Scientist: How does a small protein grip a surface that mixes greasy side chains with charged ones? That is the problem at this site on ribosomal RNA large subunit methyltransferase H, from the Terrabacteria group.

The target sequence is: MRYRIVAVGQLKRGFYEEGCAFYLDRLQRVTGIEVLEIKDGKDRDGDRRKAAESASLLEQADGRVVALDERGKQFGSEDLAQIVSLAETQAVSRLSFLIGGADGHSAELLNRADEVWRLSDLTLPHELARLVLLEQLYRAEMIRSGHPYHRA

The starting binder, 90 residues long, is: GLSKEEFIEKMIEAFIEYSDLGDDEEMQKDYSKIKEAYENGDKEKASELFIEMLKKFGYKAMFELLSAIVEYGSKTGSLAELLKEFEKLL

A model of the two together, with the target as the first chain:
């Protein structure tokens, strides 16, 4: 499986940048993964900013598209591993994950995404959402390979 | 919400149950001391050792704690609350 994370905004120096780098480095040793950052929209109208950011996210998406949104389905780590393995048996070679900015995703993006997932019952700040996603993808790859990182 | 003490206890439980420290022998030694104190019922000592470990290892320990909290919270239904409190430590 190859992963693409498309996220609005840059990480500030500190915990989130270092944490994302920590898991990204480990993931890149076992699978193809890339993180693409979309610049924050500059429009003062929140709806227009959200629409422009969502269009840019969709433009960078490839393969099967998963939007991260609080209205989506939540999975355990074993379930995530099974979903990735099932996608591979269906000849899906890339999963793209879309992380919105502060205003979230447009209705058009949510309708065009193949799936909508949530990482938590509460909306996470986008930096935390990126870090949690990277950790969960790393854990899913370790489960799929039988590595002791995951204690089932 | 959780009291500070209750949150620390849940973080210790998550850390004990779901951390994978890999080849980090120094952190594994601290893990073992925390687990022993906690399982012996000495929650105050376990909390002291846990906080000392977080200070000693910095972000590395925080990444391991985050990973453990995600697993623990998903399985106990407390993920959103635990992540909210975890972010306050940053």
């Amino acid at each position: 499986m190859r992963y693409r994370i498309v996220a609005v905004g840059q990480l500030k120096r500190g915990f989130y940048e270092e944490g994302c780098a920590f898991y990204l480095d480990r993931l890149q040793r076992v699978t193809g993964i890339e993180v693409l950052e979309i610049k924050d929209g500059k429009d003062r109208d929140g709806d227009r900013r959200k629409a422009a950011e969502s269009a840019s996210l969709l433009e960078q998406a490839d393969g099967r598209v998963v939007a991260l949104d609080e209205r989506g389905k939540q999975f355990g780590s074993e379930d995530l591993a099974q979903i990735v393995s099932l996608a591979e048996t269906q000849a899906v070679s890339r999963l793209s994950f879309l992380i919105g900015g502060a205003d979230g995703h447009s209705a058009e993006l949510l309708n065009r995404a193949d799936e909508v997932w949530r990482l938590s019952d509460l909306t996470l700040p986008h930096e935390l959402a990126r870090l949690v996603l990277l950790e969960q993808l790393y854990r899913a790859e370790m489960i799929r390979s039988g590595h002791p990182y995951h204690r089932a | 919400g959780l009291s500070k003490e209750e949150f620390i206890e849940k973080m210790i439980e998550a850390f004990i149950e779901y951390s994978d420290l890999g080849d980090d022998e120094e952190m594994q030694k601290d893990y073992s001391k925390i687990k022993e104190a906690y399982e012996n019922g000495d929650k105050e000592k376990a909390s002291e050792l846990f906080i000392e470990m977080l200070k000693k290892f910095g972000y590395k320990a925080m990444f391991e704690l985050l990973s453990a909290i995600v697993e623990y919270g998903s399985k106990t239904g407390s993920l959103a609350e635990l992540l909210k409190e975890f972010e306050k430590l940053l």

Colleague: Its fourth and fifth helices cover the target's aromatics and leucines, while polar groups meet the target's E135 and R139. All structures and binding effects here are computed, with no experimental test.

Scientist: Is the binder with E64Q predicted to bind more tightly?

Colleague: No, predicted binding is essentially unchanged. E64, on the fourth helix, only grazes the target's F22, and glutamine finds no lasting contact. The charge seems unimportant, and the starting design remains the baseline.

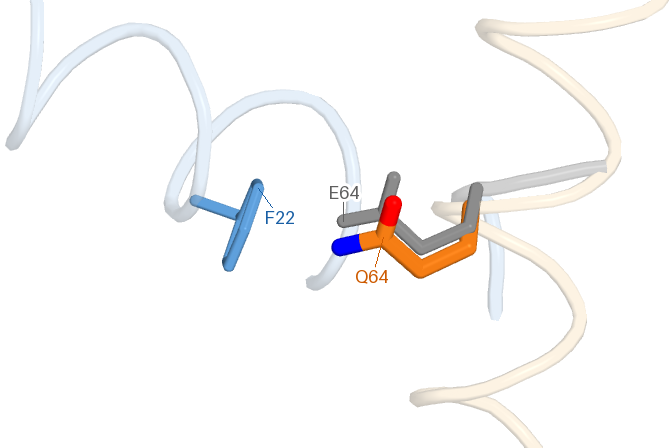
E64Q beside the target's F22, with the old side chain gray, the new one orange and target residues blue. Each close-up shows one of several predicted models, with close polar atoms joined by dashes; the description keeps to bonds found in a majority of the models.

Scientist: What is the expected affinity change for E64Y+L90V?

Colleague: An increase. Tyrosine rests against the target's F22, offering a broad ring that glutamate lacks. At the binder's tip, valine keeps leucine's contacts with the target's F15 and Y16. The binder's Y59 and E87 lose hydrogen bonds, yet the pair becomes the baseline. The ring may explain the gain, but neither substitution is isolated.

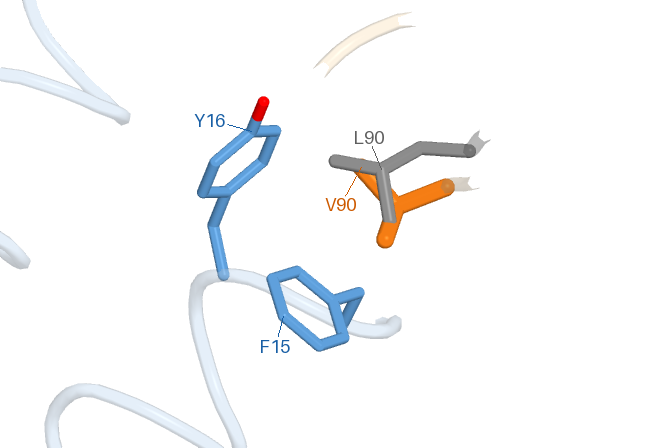
L90V with the target's F15 and Y16.

Scientist: After E17L+K75L+L83R, does the modelled binder hold on more or less avidly?

Colleague: Far less avidly, it seems, with no reliable bound arrangement to inspect. In the baseline, E17's backbone hydrogen-bonds to the target's R151, K75 forms a salt bridge with its E78, and L83 lies against its L124. Removing that bridge and putting a charge among leucines are both plausible costs.

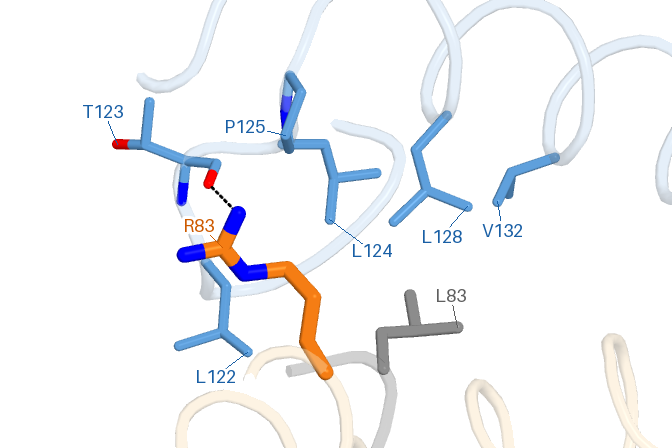
L83R and the target's L122, L124, P125, L128 and V132.

Scientist: Would S19H+M62I+S67A hurt how the binder sticks?

Colleague: Yes, it's predicted to hurt badly. Histidine leans on the target's R151, and isoleucine keeps methionine's contact with its F15. But alanine lacks the hydroxyl with which S67, on the fourth helix, hydrogen-bonds to the target's E135 and R139. Leaving those charges less well partnered could be costly, though the binder's K75 also loses its salt bridge.

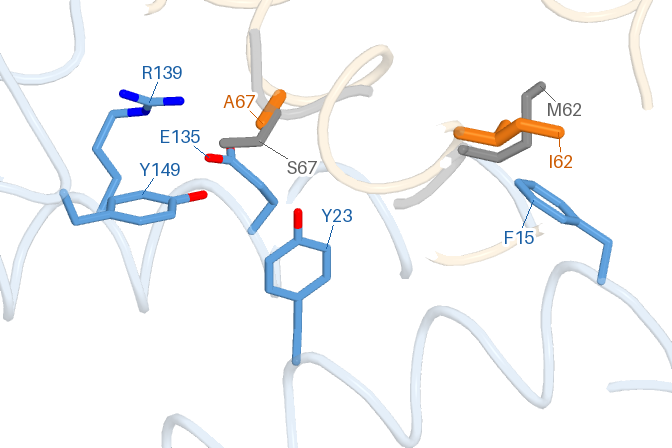
S67A and M62I with the target's F15, Y23, E135, R139 and Y149.

Scientist: Weaker or stronger: the binder with G22F+Q28V?

Colleague: Weaker, by prediction. Phenylalanine gives a binder loop new contacts with the target's H147, P148 and Y149, while position 28, on the second helix, stays out of contact. Meanwhile the binder's K75 loses the target's E78, and its L79 loses S120. Perhaps the loop needs glycine's flexibility.

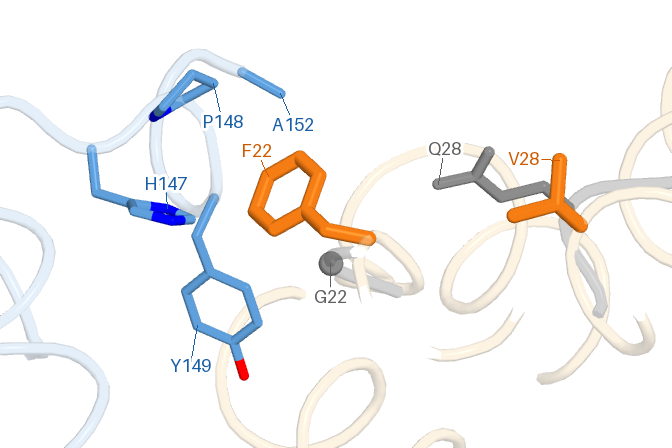
G22F and Q28V with the target's H147, P148 and Y149.

Scientist: In the model, does F63I tighten or loosen the complex?

Colleague: It tightens the modelled complex and becomes the baseline. On the fourth helix, isoleucine still meets the target's F15, G19, F22 and Y23, but gives up the E18 contact and a backbone hydrogen bond to Y23. The binder's Y64 and L79 also lose contacts. These losses don't explain a gain; possibly a compact side chain fits better among the rings.

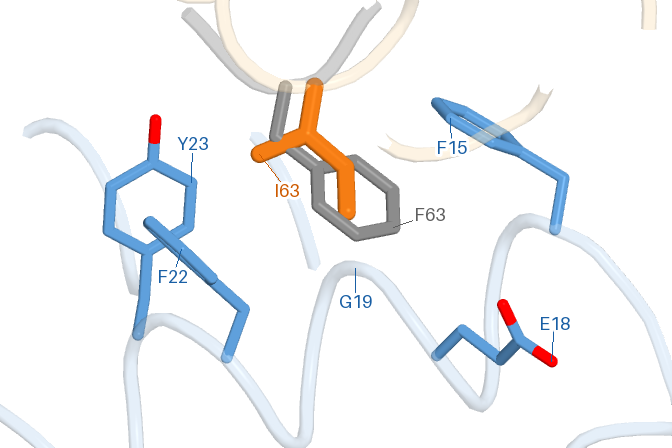
F63I among the target's F15, E18, G19, F22 and Y23.

Scientist: Should I16V+E17L+L66F bind more tightly than that baseline?

Colleague: No, predicted binding is weaker. On the first helix, V16 skims the target's R151 and L17's backbone hydrogen-bonds to it. On the fourth, L66 touches the target's L131, whereas phenylalanine also reaches L128, V132 and E135. The binder's V70 loses V132, suggesting that the ring crowds a neighbour.

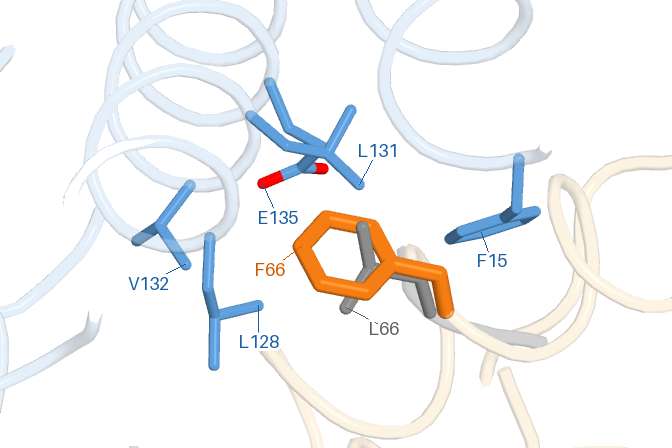
L66F with the target's L128, L131, V132 and E135.

Scientist: How is affinity expected to change with S19A+L66F+E87M?

Colleague: A decrease is expected. A19's backbone hydrogen-bonds to the target's R151, and methionine on the fifth helix adds its L128 to glutamate's contact with P125. Phenylalanine spreads as before, and now the binder's V70 and L83 both lose the target's V132.

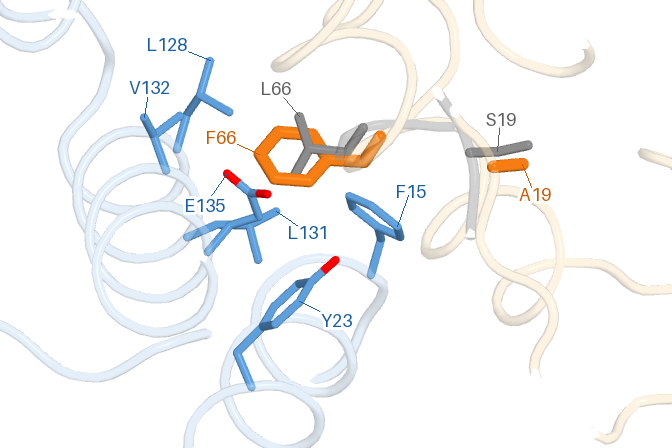
L66F and S19A, shown with the target's F15, L128, L131, V132 and E135.

Scientist: With just E17L+L66F, is modelled binding more or less avid?

Colleague: Less avid, it seems, so that earlier decline doesn't require I16V. L17 hardly reaches the target's R151, and F66 again takes up the V132 contact that the binder's V70 loses.

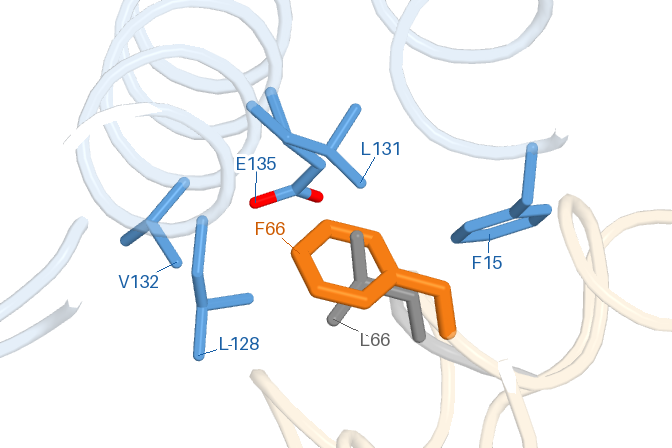
L66F beside the target's F15, L128, L131 and V132.

Scientist: Would M62Q hurt?

Colleague: No, likely no real effect in the model, and the baseline stays. Glutamine lies against the target's F15 as methionine does. This fourth-helix position apparently accepts a polar side chain of similar length.

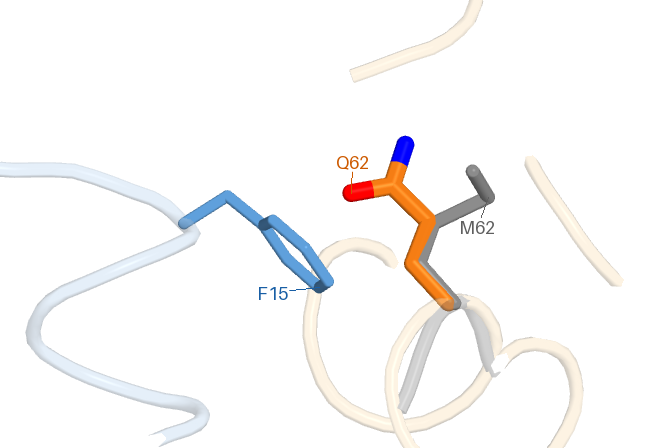
M62Q against the target's F15.

Scientist: Is L66F+E87M weaker or stronger?

Colleague: Much weaker, the prediction says. Both new side chains make their wider contacts again, but the binder's V70 loses the target's V132, L83 loses L124, and S67 loses its hydrogen bond to E135. The ring may be disturbing polar pairing as well as packing.

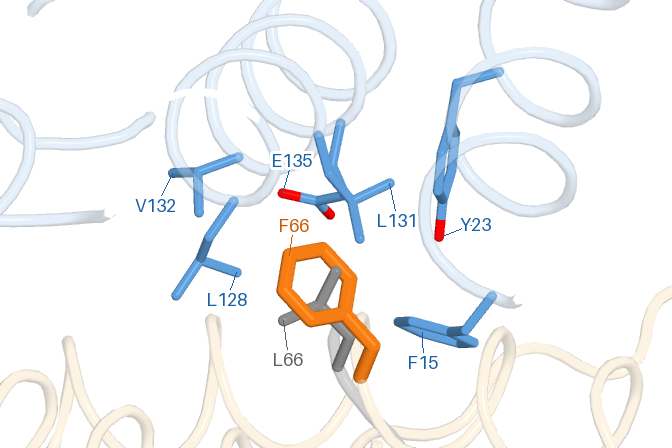
L66F with the target's Y23, L128, L131, V132 and E135.

Scientist: Does E44K+S74L+E87M tighten or loosen the computed complex?

Colleague: It tightens the computed complex, giving a new baseline. Position 44, on the third helix, makes no lasting contact either way. On the fourth, serine only brushes the target's G76, while leucine settles against its Q74. M87 meets the target's P125 and L128, nonpolar partners that should suit it better than they suit glutamate. The binder's L79 regains the target's S120, though L83 loses V132. No single substitution can take the credit.

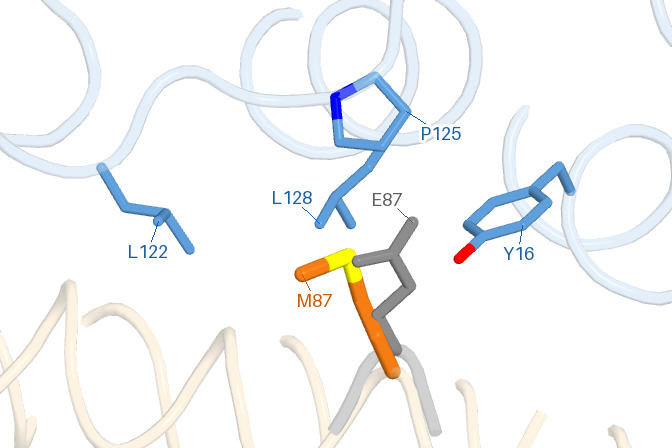
E87M with the target's Y16, L122, P125 and L128.

Scientist: On this baseline, is E17L+L54F+L66F predicted to bind more tightly?

Colleague: No, predicted binding is weaker. Neither L17 nor position 54, on the third helix, holds a target contact. F66 makes its usual contacts, and V70 again loses the target's V132. L66F never appears alone, but it is the common thread through these setbacks.

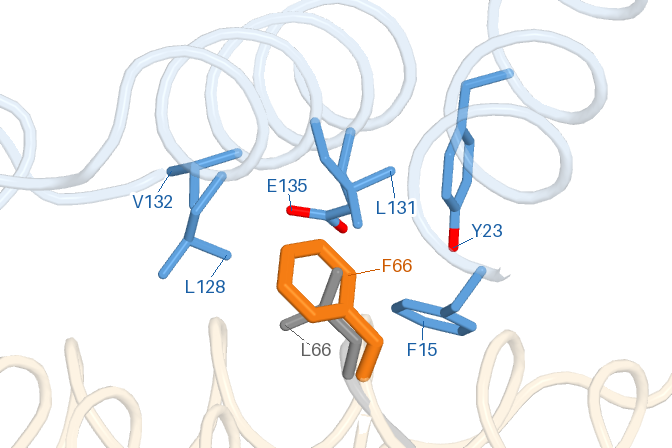
L66F among the target's F15, L128, L131, V132 and E135.

Scientist: What affinity change is expected from E17P+L79I?

Colleague: A large decrease. P17's backbone hydrogen-bonds to the target's R151, but proline may distort the first helix. Nearby, the binder's S19 loses its bond to R151 and D20 leaves Y149, despite new bonds from D20 to R151 and from Y18 to R139. On the fifth helix, isoleucine gives up leucine's contact with the target's S120 and only grazes Q74 and L119.

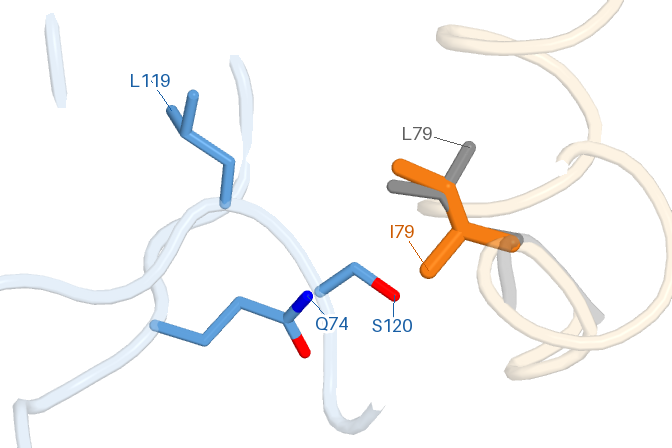
L79I near the target's Q74, L119 and S120.

Scientist: After S19A alone, is the modelled grip more or less avid?

Colleague: Apparently neither; modelled binding looks unchanged, and serine stays. This loop residue hydrogen-bonds to the target's R151 through its backbone, which alanine does equally well.

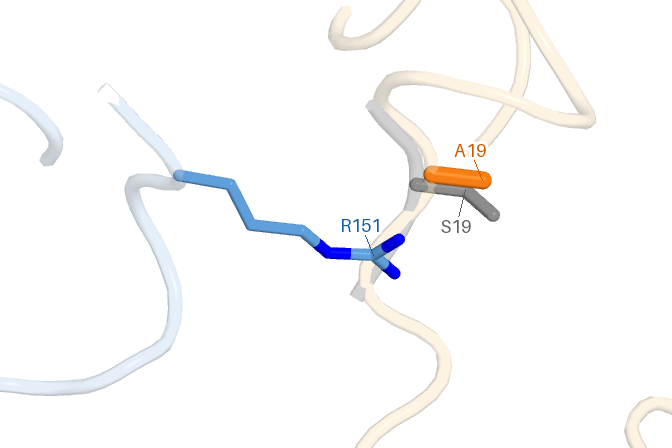
S19A beside the target's R151.

Scientist: Would L74M+L79T+F86P hurt the binder's hold?

Colleague: Yes, it's predicted to hurt greatly, and no dependable complex emerges. In the baseline, the binder's L74, L79 and F86 touch the target's Q74, S120 and F15, respectively. Threonine offers less greasy surface, and proline removes a ring while probably disrupting the fifth helix, but their effects can't be separated.

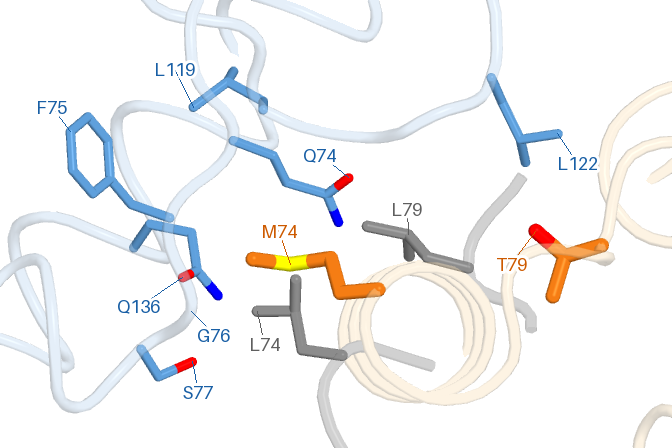
L74M and L79T with the target's Q74, F75, S77, L119 and L122.

Scientist: Which design comes out best overall?

Colleague: The one carrying E44K+F63I+E64Y+S74L+E87M+L90V. It has a confidently modelled interface and is predicted to bind far better than the start.

Its sequence is: GLSKEEFIEKMIEAFIEYSDLGDDEEMQKDYSKIKEAYENGDKKKASELFIEMLKKFGYKAMIYLLSAIVEYGLKTGSLAELLKEFMKLV

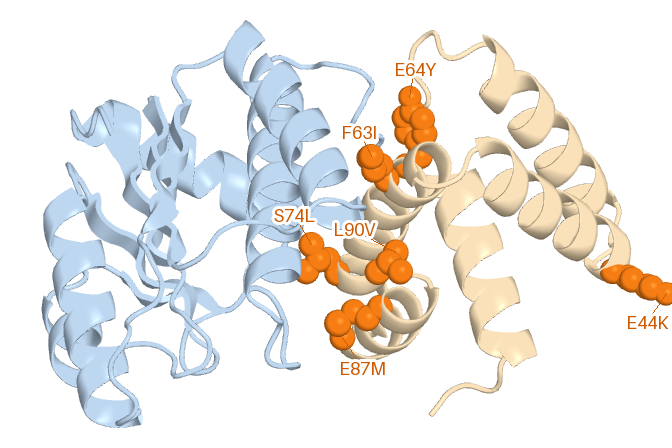
The final complex, with the target pale blue, the binder pale orange and side chains that differ from the start as orange spheres.

Scientist: So what does this target want from a binder?

Colleague: The predictions favor well-fitted nonpolar side chains on the fourth and fifth helices. The binder's Y59, I63, F86 and V90 cover the target's F15 region, with isoleucine preferred to phenylalanine at 63. Its L66, V70, L83 and M87 meet the target's leucine-rich patch and V132, while L74 and L79 line the edge. Support for L74, M87, V90 and Y64 comes only from combinations.

They also favor keeping the binder's polar partners: S67's hydroxyl for the target's E135 and R139, E71 for R139, K75 for E78, and D20 for Y149. Position 19 tolerates alanine, and 62 glutamine. Judging from combined substitutions, avoid a bulky ring at 66 or 22, arginine at 83, alanine at 67 and proline in the helices. Extra contacts can come at the expense of a neighbour's fit.